Editing a minibinder against bacterial ribonuclease P protein

The target, the protein component of bacterial ribonuclease P: MNAGFPRSSRLLRGSDFERVMRLGRKAYSPNLIVFTSPNDLEHPRLGLAVGRRVGHAACRNRWKRLIREVFRLHLQHRLPPIDIVVAVRAAEGRVRKGRASPTEKLPMRKASGLASVKTELINAIKRVAAFQSISKE

The starting binder, 83 residues long: QDMSDEELERILEEEISVSEALEFAPEFEYEEELDEEDRSGMIRATLLFVLAVDEYGGYREMLSENNLRRLADIFDRLVRARQ

Predicted complex (target, then binder):
């Protein structure tokens, strides 16, 4: 059903994730870390990094769905050919040796909604990439 | 610039729990089978994700491509030894 996010628009290989995350430009926002690196294609691509410390499966799937929706509707036709990795920041209680408190104390990092994710993601991307036609929408 | 094997192992023992690094791992989509290059790349990306999410200043910039590859090799051996 999601015909607007084809496989060709996705970053799917570990070497591509590594290249973008190691060598790309980086921006922090309250919920996200955004990495960008030029690619040799004719269009941007999106890769997602949503780990289990973000929350339960439903929470993680909501983040992925909202980010894909923002990319599909507001980004892919406005950006030059760059690869973008969007990482959702973990809640408190990140990995540390000797941590013993498994699930009870870990909050979830919940997405507030499409409009909030759109604003946050676009603002973060503006710091590390140039938009081509931002005023059209 | 090049870190010793002991320093890399210390990072994996003291800064990155193998079990929790696997829990932090990004959800990658991949082809039906992973070749060794893609498997190695996924491990390197996972380690960068853990380090970036933990916000250790300078790890991303301090780990050269060679040191990151070596760290990923050690991590992969530790994962396989637990199986």
């Amino acid at each position: 059903m999601n015909a607007g996010f084809p496989r060709s628009s996705r970053l799917l290989r570990g070497s591509d994730f590594e290249r973008v995350m190691r060598l790309g430009r980086k921006a922090y926002s309250p919920n996200l870390i955004v990495f960008t690196s030029p690619n040799d294609l004719e269009h941007p691509r999106l890769g997602l990094a949503v780990g289990r410390r973000v929350g339960h499966a439903a929470c993680r799937n909501r983040w992925k769905r909202l980010i894909r929706e923002v990319f599909r509707l507001h980004l892919q036709h406005r950006l030059p050919p760059i690869d973008i990795v969007v990482a959702v920041r973990a809640a408190e209680g990140r990995v540390r040796k000797g941590r013993a408190s498994p699930t009870e104390k870990l909050p979830m990092r919940k997405a507030s909604g499409l409009a909030s994710v759109k604003t946050e993601l676009i603002n973060a991307i503006k710091r590390v990439a140039a938009f081509q036609s931002i005023s059209k929408e | 610039q090049d870190m010793s094997d002991e320093e890399l192992e210390r990072i994996l023992e003291e800064e990155i729990s193998v079990s929790e690094a696997l829990e932090f791992a990004p959800e990658f989509e991949y082809e039906e089978e992973l070749d060794e290059e893609d498997r190695s790349g996924m491990i390197r990306a996972t380690l960068l994700f853990v380090l970036a999410v933990d916000e250790y200043g300078g790890y991303r910039e301090m780990l050269s491509e060679n040191n990151l590859r070596r760290l990923a090799d050690i991590f992969d051996r530790l994962v396989r030894a637990r199986q």

The site on the target combines a nonpolar patch (Phe17, Met21, Phe35, Ala49 and Ala87) with many basic side chains, including Arg7, Arg10, Arg53, Arg60 and Lys64. The binder meets it mainly with an acidic loop and its third helix. All structures and binding effects here are inferred by computation, and none has been observed. Each mutant is made from, and compared with, the best binder so far, called the template.

1. How does the binder fare with the loop edits p.Glu27Leu/p.Tyr30Glu? By the model, it is less likely to bind, and the template stays. Glu27 forms salt bridges with target Arg60 and Lys64, which leucine cannot do, while Tyr30 only grazes target Leu12. Losing the bridges is a plausible cause, but the edits come together and the mutant has no reliable placement to inspect.

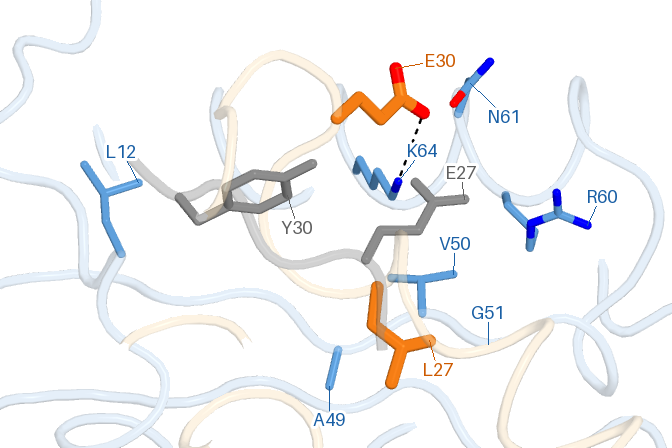
Binder edits p.Glu27Leu/p.Tyr30Glu near target Leu12, Arg60 and Lys64, with old side chains gray, new ones orange and target residues blue. Here and below, any dashes link polar atoms that lie close in one sampled model; a bond that most other predictions lack is treated as absent in the text.

2. What comes of p.Met42Phe/p.Ser64Gly, in the third helix and a later loop? Predicted binding becomes far more likely, and this mutant is the new template. Met42 rests against target Gly14 alone, whereas the broad ring of Phe42 also reaches Arg13 and Phe17. Position 64 has no lasting contact either way. The ring is the likelier contributor, although glycine could matter by changing the loop's flexibility.

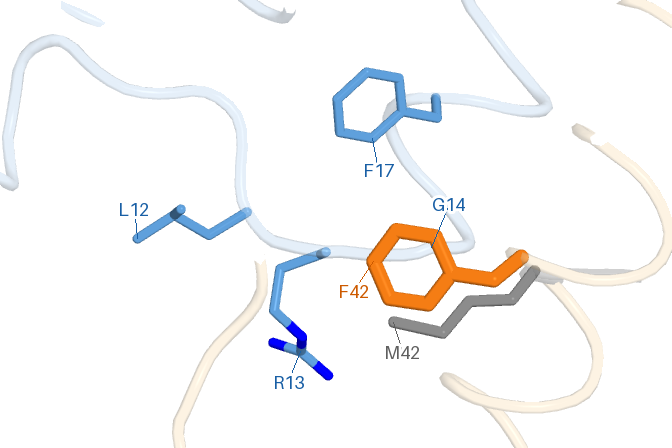
Binder edit p.Met42Phe beside target Arg13, Gly14 and Phe17.

3. And if that position turns polar, with p.Phe42Asn? The model finds this mutant far less likely to bind, so Phe42 stays. Asparagine makes a hydrogen bond to the backbone of target Gly14 but gives up the ring's packing. Binder Asp38 loses its own bond to that backbone, and binder Glu29 and Glu31 come away from target Leu12. This single edit suggests that covering the surface is worth more here than a new hydrogen bond.

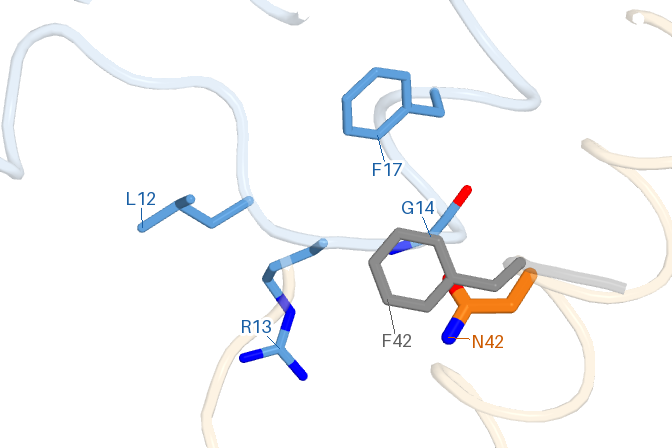
Binder edit p.Phe42Asn beside target Arg13, Gly14 and Phe17.

4. What happens with p.Arg44Gly/p.Leu68Phe, in the third and fifth helices? The predicted chance of binding falls steeply, and both edits are dropped. In the template, Arg44 lies against target Glu18 and Leu68 just brushes target Arg22. Glycine removes a side chain and tends to destabilize helices, while phenylalanine adds bulk. Either could be responsible, since the model cannot place this mutant with confidence.

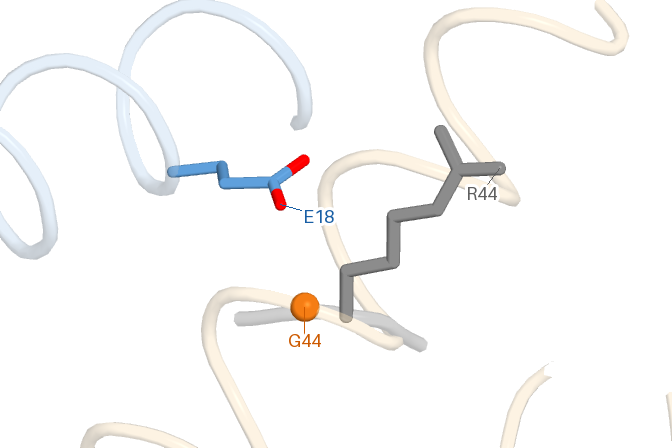
Binder edit p.Arg44Gly beside target Glu18.

5. How do the same two helices take p.Ala45Ile/p.Glu65Phe? This mutant is much less likely to bind, by the model, and is set aside. Ala45 sits against target Phe17, where a branched side chain may not fit. Glu65 pairs with target Arg22 and touches Leu23, and phenylalanine cannot keep the charge pair. No dependable complex emerges to separate these explanations.

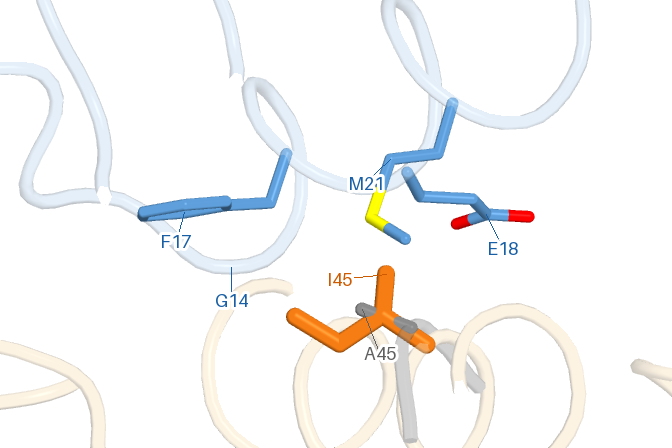
Binder edit p.Ala45Ile among target Gly14, Phe17, Glu18 and Met21.

6. Does the loop edit p.Tyr30His make a difference? The mutant is predicted to be about as likely to bind, and the template keeps its tyrosine. Both rings only skim target Leu12, so there seems to be little contact to gain or lose.

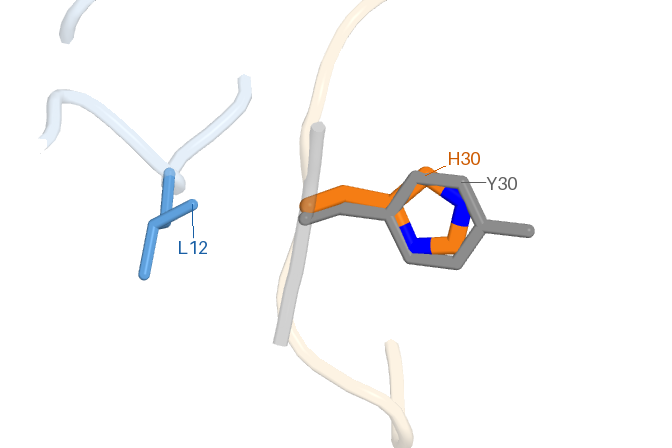
Binder edit p.Tyr30His beside target Leu12.

7. What about p.Phe49Leu/p.Val53Trp, in the third helix and the loop after it? The modelled likelihood of binding hardly moves, and neither edit is kept. Like Phe49, Leu49 contacts target Met21 and Ala87, but it trades target Ala49 for Phe35. Trp53 settles against target Ile33, which valine scarcely reaches, and binder Ala52 gains a backbone hydrogen bond to target Tyr28. Both positions stay hydrophobic, so each edit may be tolerated, or one may offset the other.

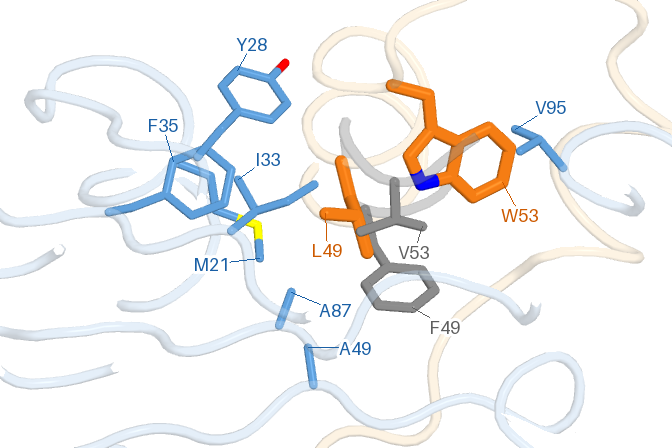
Binder edits p.Phe49Leu/p.Val53Trp among target Met21, Ile33, Phe35, Ala49 and Ala87.

8. What does p.Phe24Arg do in the second helix? It makes the binder more likely to bind, by the model, and the mutant becomes the template. Arginine lies against target Arg53 as phenylalanine did, yet brings a positive charge close to both Arg53 and Arg96 of the target. Like charges ordinarily repel, and the contacts do not explain the gain.

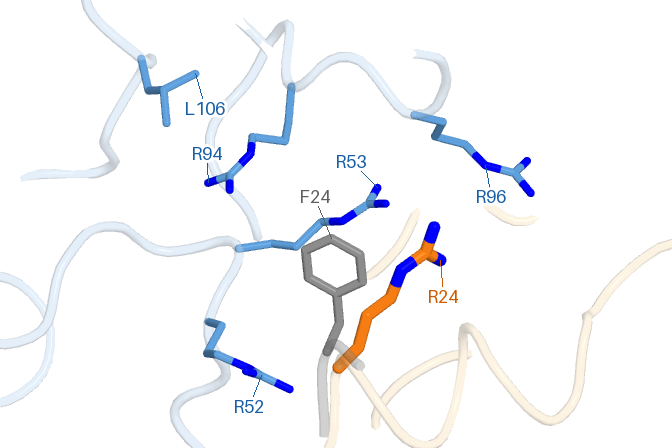
Binder edit p.Phe24Arg near target Arg53 and Arg96.

9. Does a charge reversal in the fourth helix, p.Glu61Arg, matter? Binding is about equally likely in the prediction, and Glu61 remains. Neither side chain holds a persistent contact with the target in this comparison, which probably explains the indifference.

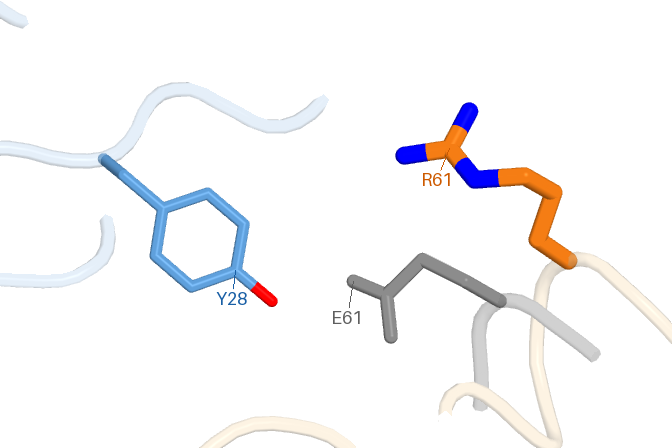
Binder edit p.Glu61Arg near target Tyr28.

10. Where does p.Glu23Gln/p.Leu48Asp, in the second and third helices, lead? The model rates the mutant less likely to bind, and the template stands. Position 23 loses a backbone hydrogen bond to target Arg52. Leu48 spans target Glu18, Met21 and Arg22, but the shorter Asp48 keeps only the last two, and its charge may sit poorly near Glu18. Binder Glu65 also loses its salt bridge to target Arg22. The cost cannot be assigned to one edit.

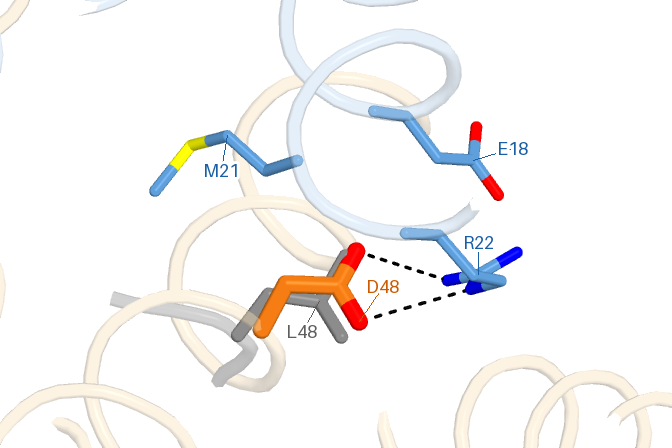
Binder edit p.Leu48Asp beside target Glu18, Met21 and Arg22.

11. What follows from two polar residues in the third helix, p.Phe42Ser/p.Ala45Asn? Binding is predicted to be less likely, so the pair is discarded. Ser42 keeps none of the ring's steady contacts. Asn45 bonds to the backbone of target Gly14 and adds Glu18 and Met21 to the Phe17 contact that alanine had. Meanwhile, binder Asp38 loses its bond to Gly14, and binder Glu29 its salt bridge to target Arg10. The result agrees with mutant 3 on the value of Phe42, though Asn45 may share the blame.

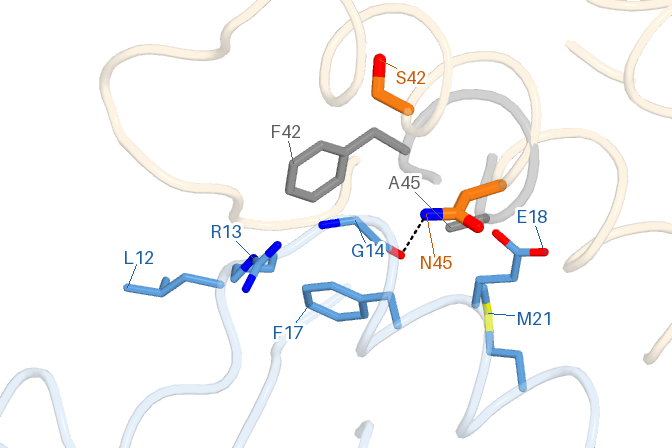
Binder edits p.Phe42Ser/p.Ala45Asn near target Arg13, Gly14, Phe17, Glu18 and Met21.

12. How does p.Arg24Glu/p.Val53Ser compare? By the model it is neither more nor less likely to bind, and the template is unchanged. Glu24 still lies against target Arg53 and now forms a salt bridge with it, while Ser53 lets go of target Ile33. A gain and a loss may cancel. Alternatively, position 24 may simply suit a long polar side chain of either charge, which would also fit mutant 8.

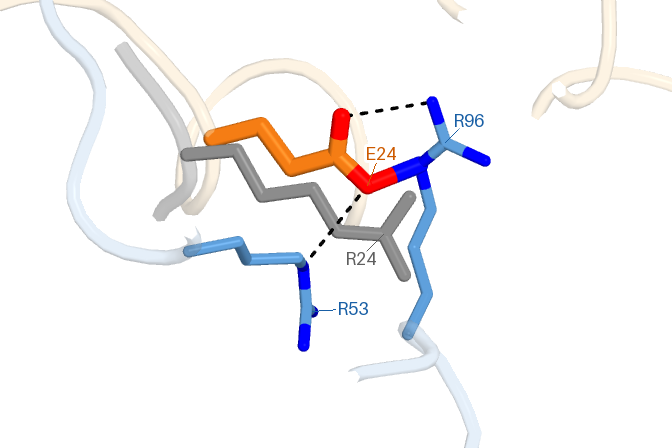
Binder edit p.Arg24Glu near target Arg53 and Arg96.

13. What if the acidic loop gives up a charge, through p.Glu31Gln? The computed prospect of binding stays much the same, and Glu31 is retained. Glutamine loses the salt bridge to target Arg7 and has only a glancing contact with target Leu12, which glutamate lies against. This charge pair therefore appears dispensable.

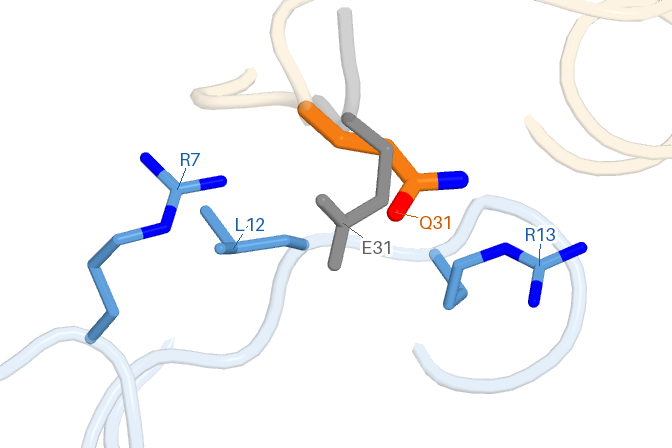
Binder edit p.Glu31Gln near target Arg7 and Leu12.

14. What is the effect of p.Leu48Tyr/p.Arg60Lys, in the third and fourth helices? The mutant comes out less likely to bind in the model and is not kept. Lys60 preserves arginine's hydrogen bond to the backbone of target Met21 and stays near the like charge of target Lys26. Tyr48, like Asp48 earlier, keeps target Met21 and Arg22 but misses Glu18. Binder Glu65 and Arg69 also slip off target Leu23 and Arg22, respectively. Leucine may have the best shape for position 48, but neither replacement is tested alone.

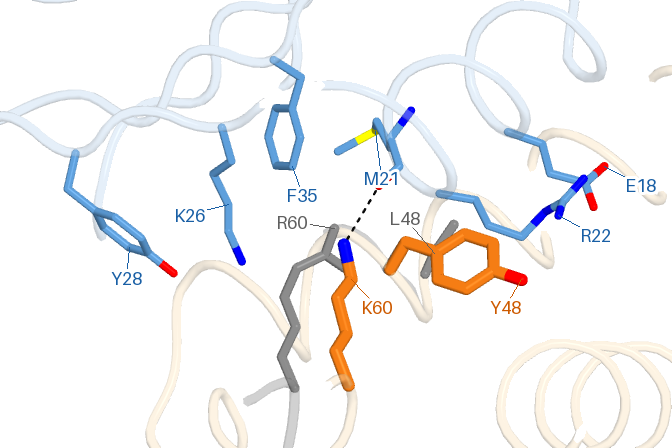
Binder edits p.Leu48Tyr/p.Arg60Lys among target Glu18, Met21, Arg22 and Lys26.

15. And p.Asp38Val/p.Tyr56Phe, in the third helix and the following loop? These edits lower the predicted likelihood of binding, so the template holds. Asp38 lies against target Arg13, forms a salt bridge with it and bonds to the backbone of target Gly14. Valine can make neither polar interaction and merely grazes Gly14. Position 56 shifts from target Arg96 to Lys97. The loss of aspartate is the more obvious suspect, though it is not isolated.

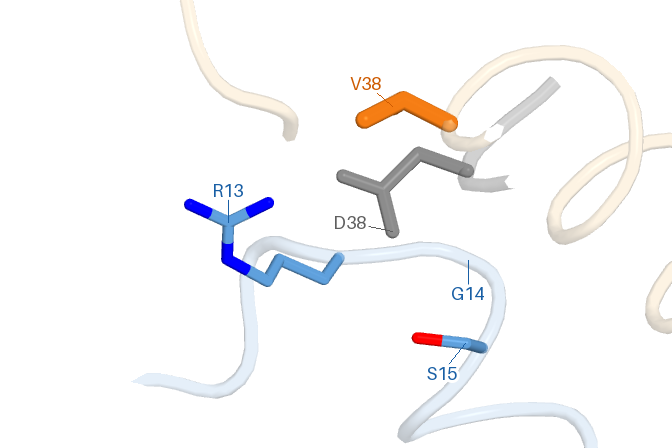
Binder edit p.Asp38Val beside target Arg13 and Gly14.

16. What results from p.Tyr30His/p.Arg44Lys, in the acidic loop and third helix? This mutant is more likely to bind, by the model, and replaces the template. His30 still only skims target Leu12. Lys44 stays against target Glu18 but lacks arginine's salt bridge. Elsewhere, binder Ala25 gains a backbone hydrogen bond to target Arg52, binder Phe28 reaches target Ala49, and binder Arg69 no longer brings its charge close to target Arg22. Histidine alone made little difference on an earlier template, which points tentatively to lysine or the combination, perhaps acting through these indirect shifts.

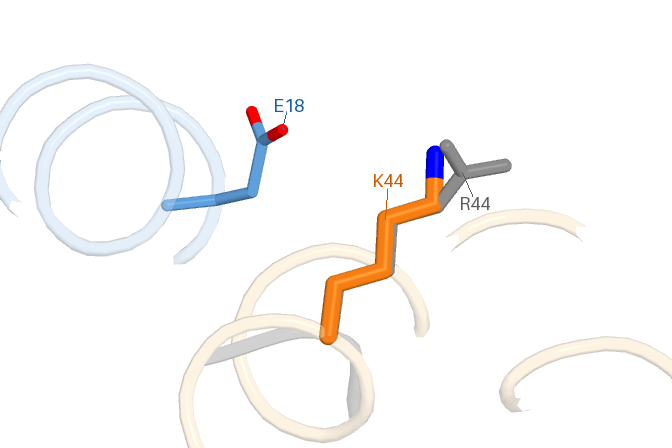
Binder edit p.Arg44Lys beside target Glu18.

The best design overall is mutant 16, which carries p.Phe24Arg/p.Tyr30His/p.Met42Phe/p.Arg44Lys/p.Ser64Gly. The model places it confidently and finds it far more likely to bind than the starting binder.

Its sequence: QDMSDEELERILEEEISVSEALERAPEFEHEEELDEEDRSGFIKATLLFVLAVDEYGGYREMLGENNLRRLADIFDRLVRARQ

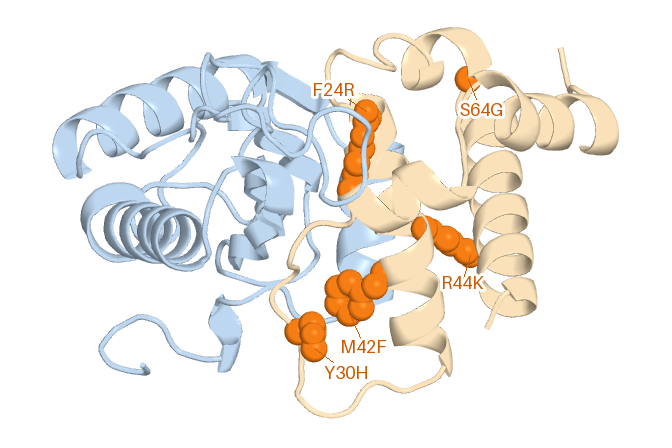
The whole final complex, with the target pale blue, the binder pale orange and the side chains that differ from the start as orange spheres.

For this target, the predictions favor a binder helix with a nonpolar face. The clearest preference is for phenylalanine at 42, over target Arg13, Gly14 and Phe17. Evidence from paired edits also supports a small residue at 45, leucine at 48 and a hydrophobic side chain at 49, together covering target Phe17 and Met21. A long basic side chain at 44, lysine in the best design, lies against target Glu18.

Around that face, the predictions favor keeping binder Glu27 opposite target Arg60 and Lys64, and binder Asp38 opposite target Arg13, again on paired evidence. Arginine is preferred to phenylalanine at binder position 24, while positions 30, 31 and 61 show some latitude. The model argues against small polar residues at 42 and, less certainly, against glycine at 44, added bulk at 45 and nonpolar replacements for the acids at 27, 38 and 65.